# Substitutions in a minibinder for a GNAT acetyltransferase

A histidine on a target helix, flanked by an arginine and a leucine, marks this site on a GNAT family N-acetyltransferase from Thiomicrorhabdus. Facing it is a minibinder of 67 residues and three helices. Nothing here is measured: the structures are computed, and every effect on binding is a judgment drawn from a prediction model's assessment of the interface.

Target sequence: MATIMNETVYQKAQTHDIHLLNHFLKQHHQASASRGDFNYIAKRDNTIVGCARLISIGSTNQMENSFWLRGVFVREENRRQGIASQLIEFMHQDLLQRQTMDGLSESTCFAFPLRHLNGFYEALGYEHCEIDSLPESLQQRYRQALNTGKNWLCMMKTID

Starting binder sequence: MEYKLTREELRKFEEAVRDLGRDVGLSEEQIEQSLSDLYEHAEDYGVVIDDDEPSDAPKLEAILFNP

Here is the predicted structure of the unmutated complex.
Amino acid sequence: MATIMNETVYQKAQTHDIHLLNHFLKQHHQASASRGDFNYIAKRDNTIVGCARLISIGSTNQMENSFWLRGVFVREENRRQGIASQLIEFMHQDLLQRQTMDGLSESTCFAFPLRHLNGFYEALGYEHCEIDSLPESLQQRYRQALNTGKNWLCMMKTID
Amino acid sequence: MEYKLTREELRKFEEAVRDLGRDVGLSEEQIEQSLSDLYEHAEDYGVVIDDDEPSDAPKLEAILFNP
Repeated sequence: MATIMNETVYQKAQTHDIHLLNHFLKQHHQASASRGDFNYIAKRDNTIVGCARLISIGSTNQMENSFWLRGVFVREENRRQGIASQLIEFMHQDLLQRQTMDGLSESTCFAFPLRHLNGFYEALGYEHCEIDSLPESLQQRYRQALNTGKNWLCMMKTID
Repeated sequence: MEYKLTREELRKFEEAVRDLGRDVGLSEEQIEQSLSDLYEHAEDYGVVIDDDEPSDAPKLEAILFNP
């Protein structure tokens, strides 16, 4: 499903989009996206201008309902246009639609921003959470970040 | 560790924080707090303004905005 806002198209990346997405990421010195993640892209004039991803943190052999929000990036030329927040809102709506259409359990998105982004994530519906609220693998990542002085916040949003 | 930015690159990071806050409706007071937090993190990472040297802007962008 794609949503058009102010001539920007927001969509979930399809398998055929991944090569172009990774080319975009490499151009901008960003980490590669995986086909196994939920990748979201923003386009203008059929050109990728931004992206974000949900990394599945799931139980073995079950439908995925816990995600790590990462990789939010908008190229410099398209900043100041609200693309980052609109992309994350699209991502949340896509998860809600997936839950509703497929009768799935609520999804939870986790994020570890630095404090200067606290207000941005709170406005998008993220709340602070305790480490015990995280899936075990994210607990390990969060502890490692704190042990190396990265000062991550721990935040979550339930998609409902 | 020490990271180098030009003054223009620091201004762009400041603008990014302001733009993200305004896009989601933060008050000017909330935005000023976000900028104060950005500067504190820059100090923690040992950021130095040096317009005459190659910069570390892509590395800092990843640290500050895409952890």

Every substitution is in the binder. Each mutant is made from and compared with the running best, initially the starting design.

## Val24Tyr and Phe65Gln

Problem: What happens when Val24Tyr in helix 1 joins Phe65Gln in helix 3?

Solution: The mutant is far less likely to bind, by the model, and has no reliable placement. Originally, binder Val24 rests against the target's Phe120, Ala123 and Leu124, and binder Phe65 against its Leu117. Tyrosine may crowd one hydrophobic patch while glutamine covers the other poorly, but their effects cannot be separated.

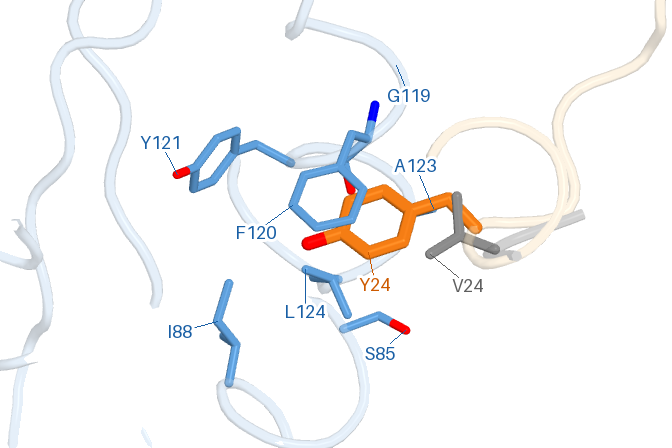
Val24Tyr is overlaid on the earlier pose near target Phe120, Ala123 and Leu124, with the old side chain gray, the new one orange and target residues blue. Throughout, dashed lines are the polar contacts of just the one model drawn; the text follows the consensus of the predictions, so the two can differ.

## Leu20Asp and Asp44His

Problem: How does the binder fare with Leu20Asp in helix 1 and Asp44His in helix 2?

Solution: Binding becomes much less likely, and the model settles on no trustworthy complex. Beforehand, binder Leu20 leans on target Phe120, whereas binder Asp44 only grazes target Asn151. The cost of burying a charge makes Leu20Asp the likelier cause, though it is not tested alone.

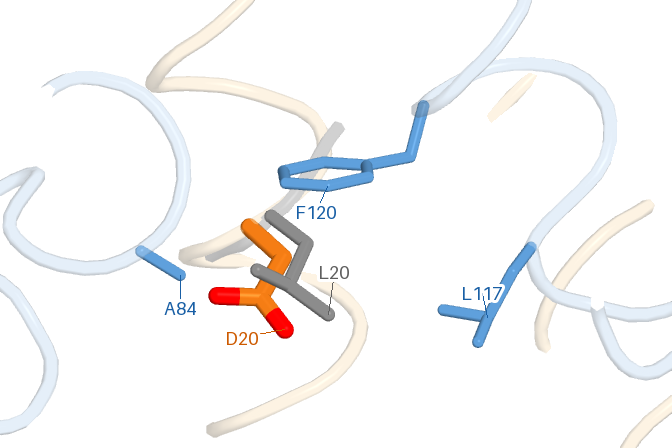
Leu20Asp appears with target Ala84, Leu117 and Phe120.

## Phe65Tyr

Problem: What does adding a hydroxyl through Phe65Tyr do?

Solution: The model finds this mutant far less likely to bind. The ring leaves target Leu117 for Val72, Phe73, Val74 and Ala84, with a hydrogen bond to target Arg79 and a backbone hydrogen bond to target Tyr121. Next door, binder Leu64 stops packing against target His116. The hydroxyl may pull the ring from a better seat, and the new contacts do not compensate.

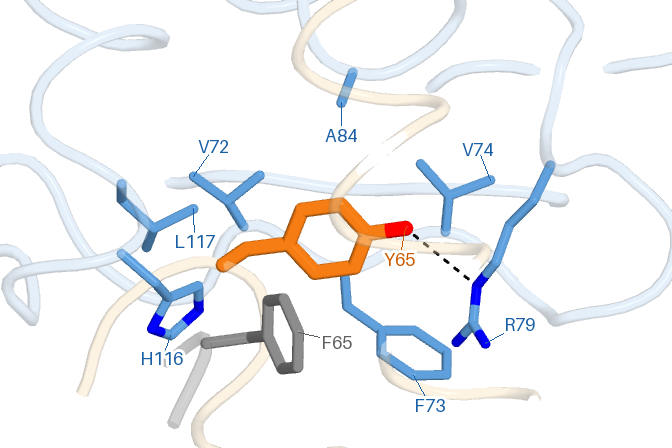
Phe65Tyr is shown among target residues including Val72, Phe73, Arg79 and Leu117.

## Asn66Lys

Problem: What follows from Asn66Lys, in the binder's C-terminal loop?

Solution: Predicted binding is much less likely. The asparagine forms a hydrogen bond with the backbone of target Val72, while lysine merely brushes target Gln30 and Leu114. Binder His41 and Leu64 also lose contacts with target His116. A short amide probably fits this backbone in a way that a long, charged chain cannot.

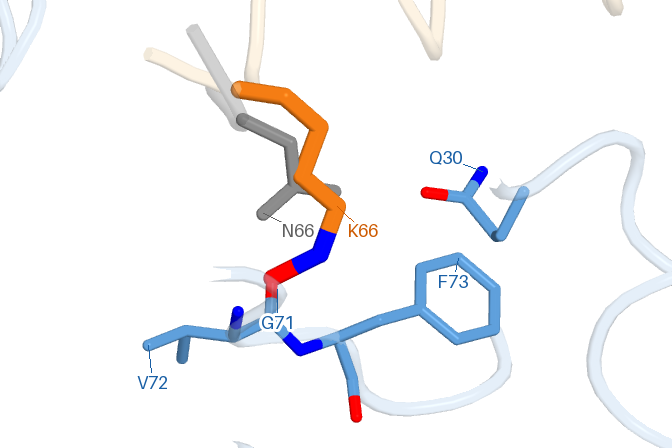
Asn66Lys is drawn with target Gln30, Gly71, Val72 and Phe73.

## Leu26Glu

Problem: How does Leu26Glu, in the loop after helix 1, affect the design?

Solution: By the model, it is far less likely to bind. Both side chains lie against target Gly119, so the contacts alone do not explain the drop. One possibility is that glutamate sheds water there without finding a partner for its charge.

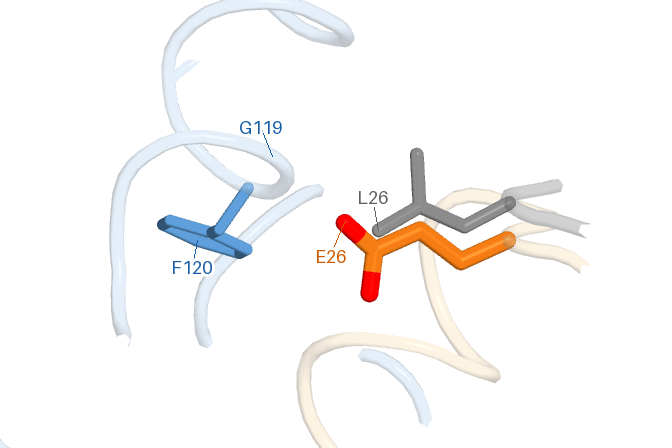
Leu26Glu appears beside target Gly119 and Phe120.

## Leu20Phe

Problem: What comes of placing a ring in helix 1 with Leu20Phe?

Solution: The mutant is about as likely to bind, by the model, and is not carried forward. Phenylalanine keeps the contact with target Phe120 and reaches target Val72 and Leu117. Meanwhile, binder Asn66 loses its hydrogen bond to the target's Val72 backbone, which may offset the extra packing.

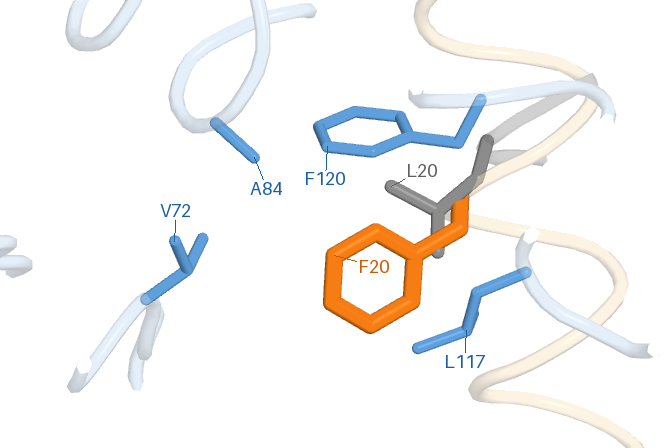
Leu20Phe is shown with target Val72, Ala84, Leu117 and Phe120.

## Ile63Glu and Leu64Tyr

Problem: What if neighbours in helix 3 change together, as Ile63Glu and Leu64Tyr?

Solution: The model rates binding far less likely and cannot place the mutant with confidence. In the running best, binder Ile63 skims target Leu114, and binder Leu64 meets target His116 through packing and a backbone hydrogen bond. A charge near the target's leucine, a bulky phenol near its histidine, or both could be responsible.

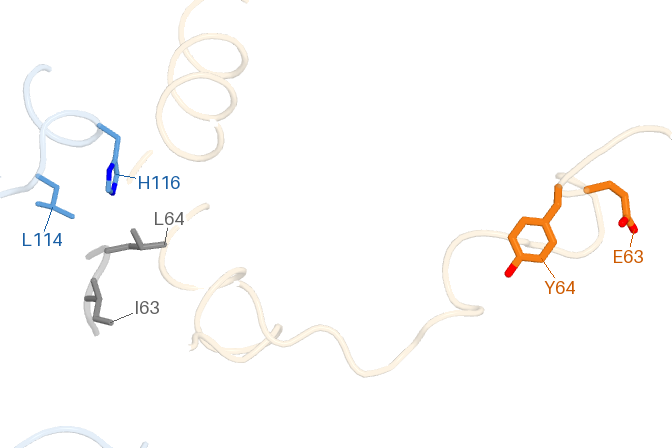
Leu64Tyr and Ile63Glu are laid onto the earlier pose beside target Leu114 and His116.

## Ala16Arg and Lys59Arg

Problem: What is the effect of Ala16Arg in helix 1 with Lys59Arg in helix 3?

Solution: This mutant is far more likely to bind, by the model, and becomes the running best. Neither original residue holds a steady target contact, nor does the new Arg59. Binder Arg16, however, lies against target Arg79 despite their like charges. Binder Glu61 trades its salt bridge with that arginine for a hydrogen bond to target Gln30. Arginines can stack their flat guanidinium groups, which may help here, but neither substitution can be credited alone.

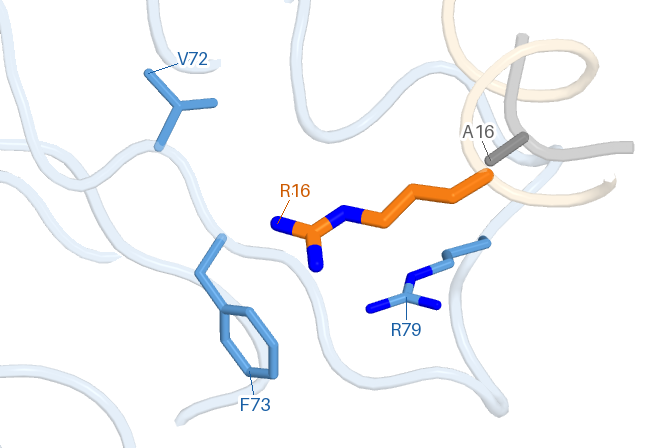
Ala16Arg is drawn with target Val72, Phe73 and Arg79.

## Leu38Phe and Leu64Phe

Problem: With both arginines retained, how do Leu38Phe in helix 2 and Leu64Phe in helix 3 fare?

Solution: The pair makes predicted binding much less likely and leaves the complex's arrangement uncertain. Both leucines press on target His116, so two larger rings might compete for the space around it.

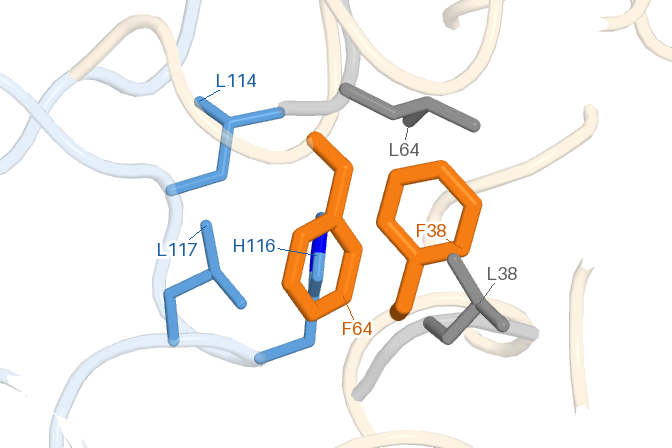
Leu64Phe and Leu38Phe are overlaid on the earlier pose with target Leu114, His116 and Leu117.

## Ile63Thr

Problem: What does the smaller, more polar side chain of Ile63Thr bring to helix 3?

Solution: The mutant is less likely to bind, by the model. Either residue makes only glancing contact with target Leu114, and binder Asp23 even gains hydrogen bonds to target Ser85. The contacts offer no clear explanation, although threonine may support the binder's helix less well.

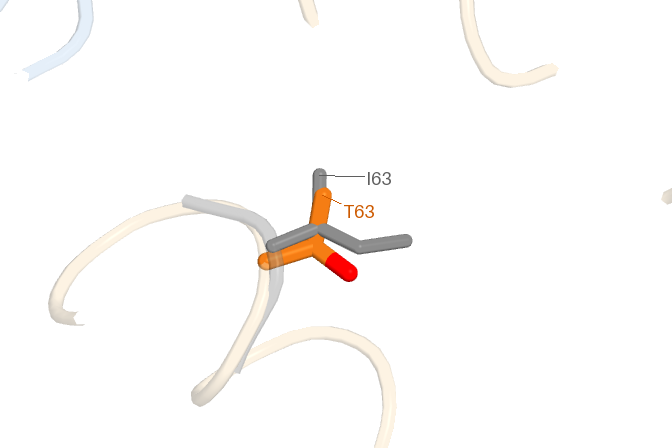
Ile63Thr is shown with no target residue near enough to draw.

## Val17His and Val24Leu

Problem: How does helix 1 respond to Val17His together with Val24Leu?

Solution: Binding is far less likely in the model, which finds no dependable pose. Before the change, binder Val17 lightly touches target His116, and binder Val24 sits on the hydrophobic patch around target Phe120. Leucine may be too long for that seat, or histidine too polar for its surroundings.

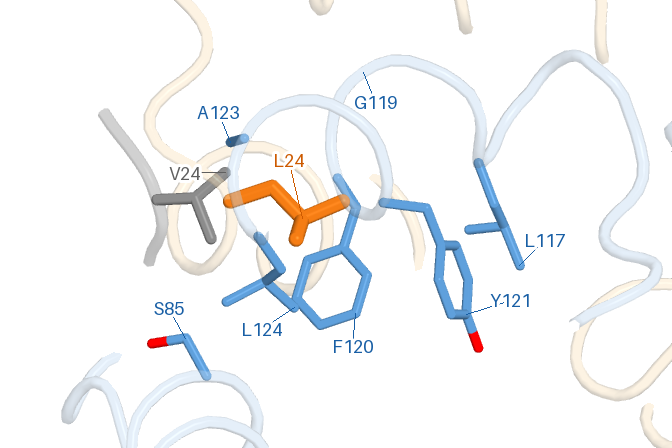
Val24Leu is superimposed on the earlier pose near target Phe120, Ala123 and Leu124.

## Leu38Phe

Problem: What does Leu38Phe do on its own?

Solution: The modelled likelihood of binding is essentially unchanged, so leucine stays. The ring rests on target His116 as leucine does. Binder His41 gains packing on that histidine, while binder Val24 loses touch with target Leu124. This substitution alone therefore does not account for the double phenylalanine result.

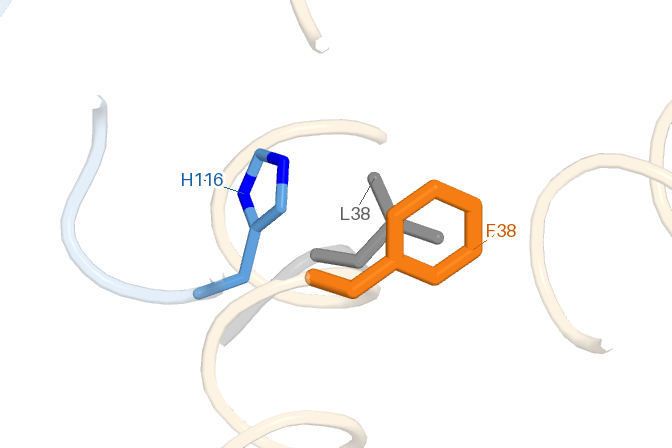
Leu38Phe appears next to target His116.

## Val24Ala

Problem: What happens when Val24Ala shortens a side chain in helix 1?

Solution: The model judges the mutant less likely to bind. Alanine still meets target Phe120 but no longer reaches target Ala123 or Leu124. Binder Asp23 and Ser34 gain hydrogen bonds elsewhere, yet these apparently cannot replace the lost hydrophobic cover.

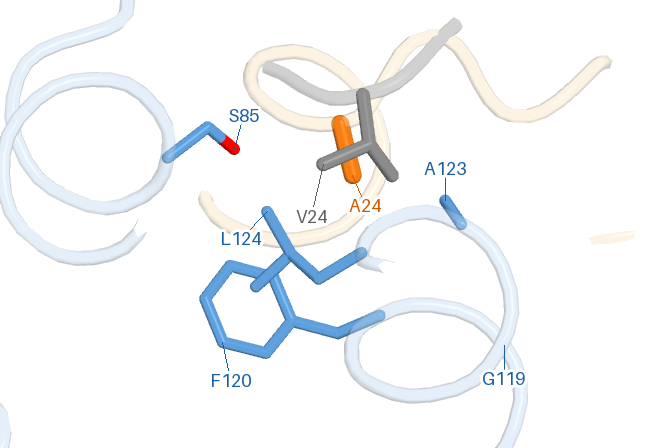
Val24Ala is drawn with target Ser85, Gly119, Phe120, Ala123 and Leu124.

## Leu64Phe

Problem: How does Leu64Phe behave as a single substitution?

Solution: It leaves the design about equally likely to bind, by the model, and is not kept. Phenylalanine preserves the packing and backbone hydrogen bond with target His116 and adds contact with target Leu114. Since binder positions 38 and 64 each accept a ring separately, their joint penalty suggests room for just one.

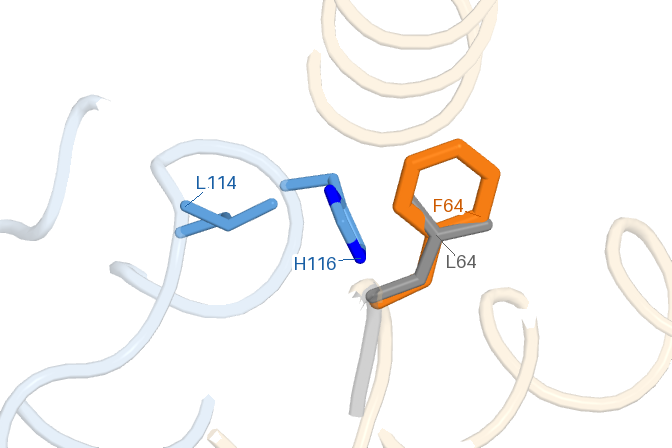
Leu64Phe is shown beside target Leu114 and His116.

## Leu26Ile and Phe65Gln

Problem: What results from combining Leu26Ile in the loop with Phe65Gln in helix 3?

Solution: This mutant is much less likely to bind, by the model, and its position on the target is unresolved. The original residues cover target Gly119 and Leu117, respectively. Both mutants carrying Phe65Gln fare badly, which casts suspicion on losing the ring, though isoleucine's different branching may also matter.

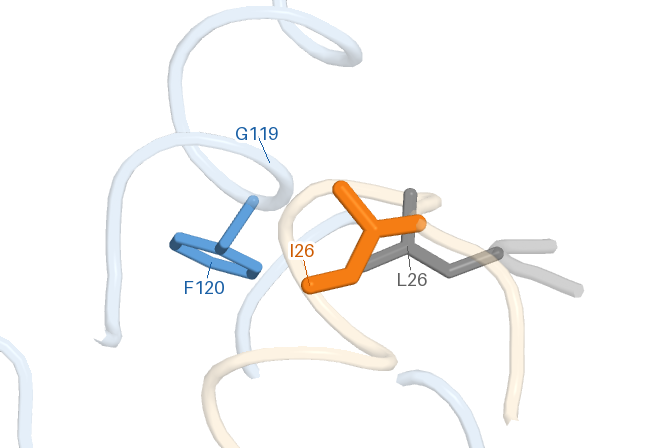
Leu26Ile is laid onto the earlier pose by target Gly119 and Phe120.

## His41Phe

Problem: What does exchanging one ring for another in helix 2, with His41Phe, do?

Solution: The mutant is more likely to bind, by the model, and takes over as the running best. Histidine contacts target Leu114 and Arg115 and hydrogen-bonds to target His116, whereas phenylalanine keeps only the Leu114 contact. Elsewhere, binder Tyr45 now meets target Gly149, and binder Ile63 meets target Lys150. A nonpolar ring plausibly suits the leucine better and lets the binder settle against the nearby target loop.

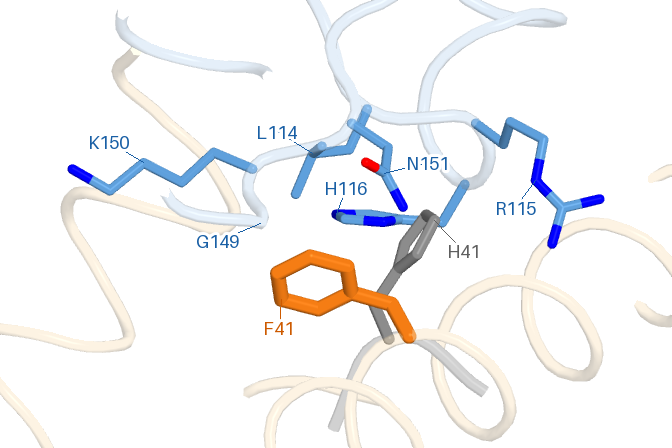
His41Phe appears with target Leu114, Arg115, His116, Gly149, Lys150 and Asn151.

## Asp37Glu

Problem: With Phe41 carried forward, what comes of lengthening an acid in helix 2 by Asp37Glu?

Solution: Predicted binding is about as likely as before, and aspartate remains. Both acids lie against target Arg115 and His116 and form a salt bridge with the arginine. The charge seems able to find its partner at either length.

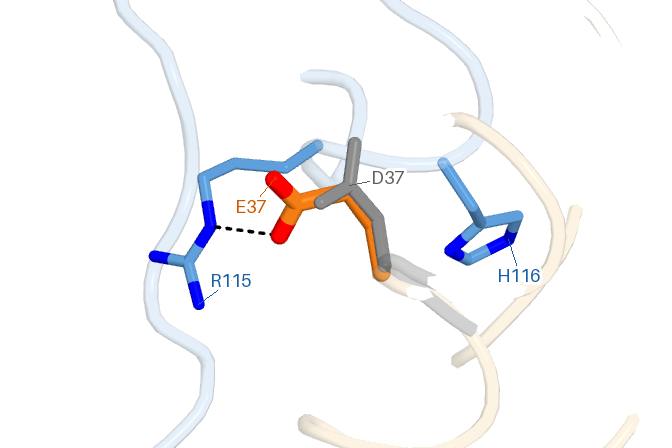
Asp37Glu is drawn beside target Arg115 and His116.

## Val24Thr

Problem: What happens when Val24Thr swaps a methyl group for a hydroxyl?

Solution: By the model, the mutant is far less likely to bind. Threonine retains target Phe120 and Ala123 but loses Leu124, and binder Tyr45 and Ile63 lose their packing on target Gly149 and Lys150. Because threonine resembles valine in shape, polarity against a hydrophobic patch is the probable cause.

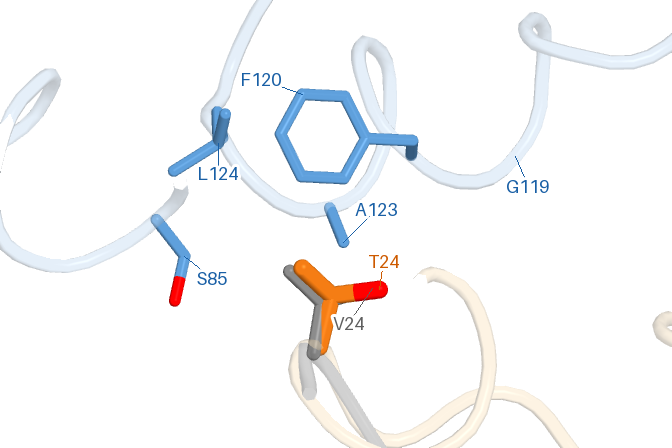
Val24Thr is shown with target Ser85, Gly119, Phe120, Ala123 and Leu124.

## The resulting design

The overall best carries Ala16Arg, His41Phe and Lys59Arg. By the model, it is far more likely to bind than the starting design, and its interface is predicted with confidence.

Final binder sequence: MEYKLTREELRKFEERVRDLGRDVGLSEEQIEQSLSDLYEFAEDYGVVIDDDEPSDAPRLEAILFNP

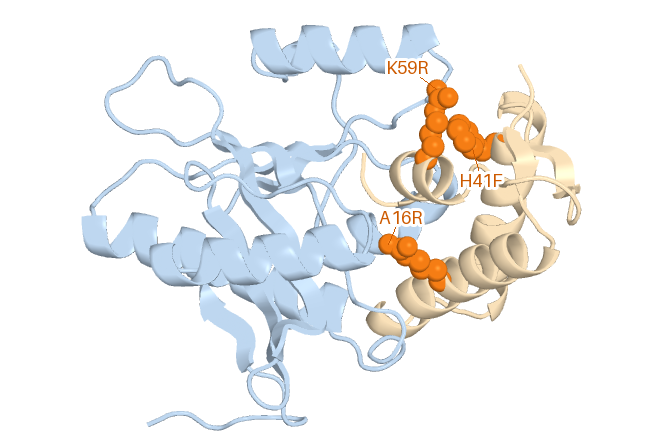
The whole final complex shows the target in pale blue, the binder in pale orange and the side chains that differ from the start as orange spheres.

## What this target wants from a binder

The predictions favor nonpolar cover along the target stretch from Leu114 to Leu124. At binder position 24, valine does better than smaller alanine or polar threonine, and larger residues appear only in unfavorable pairs. Position 20 accepts leucine or phenylalanine, while position 26 prefers leucine to glutamate. Phenylalanine is favored at position 41, against target Leu114, and at position 65, against target Leu117. Around target His116, binder positions 38 and 64 tolerate phenylalanine individually but not together.

Among polar contacts, the predictions favor either acid at binder position 37 for target Arg115, and asparagine over lysine at position 66. They also favor the pair of binder Arg16 and Arg59, with Arg16 alongside target Arg79. Binder Glu15 and Asp19 form salt bridges with target Arg80 in the final model, though their importance is untested.

The main thing to avoid is a charge or hydroxyl at the hydrophobic contacts, which lowers predicted binding even when it brings new hydrogen bonds.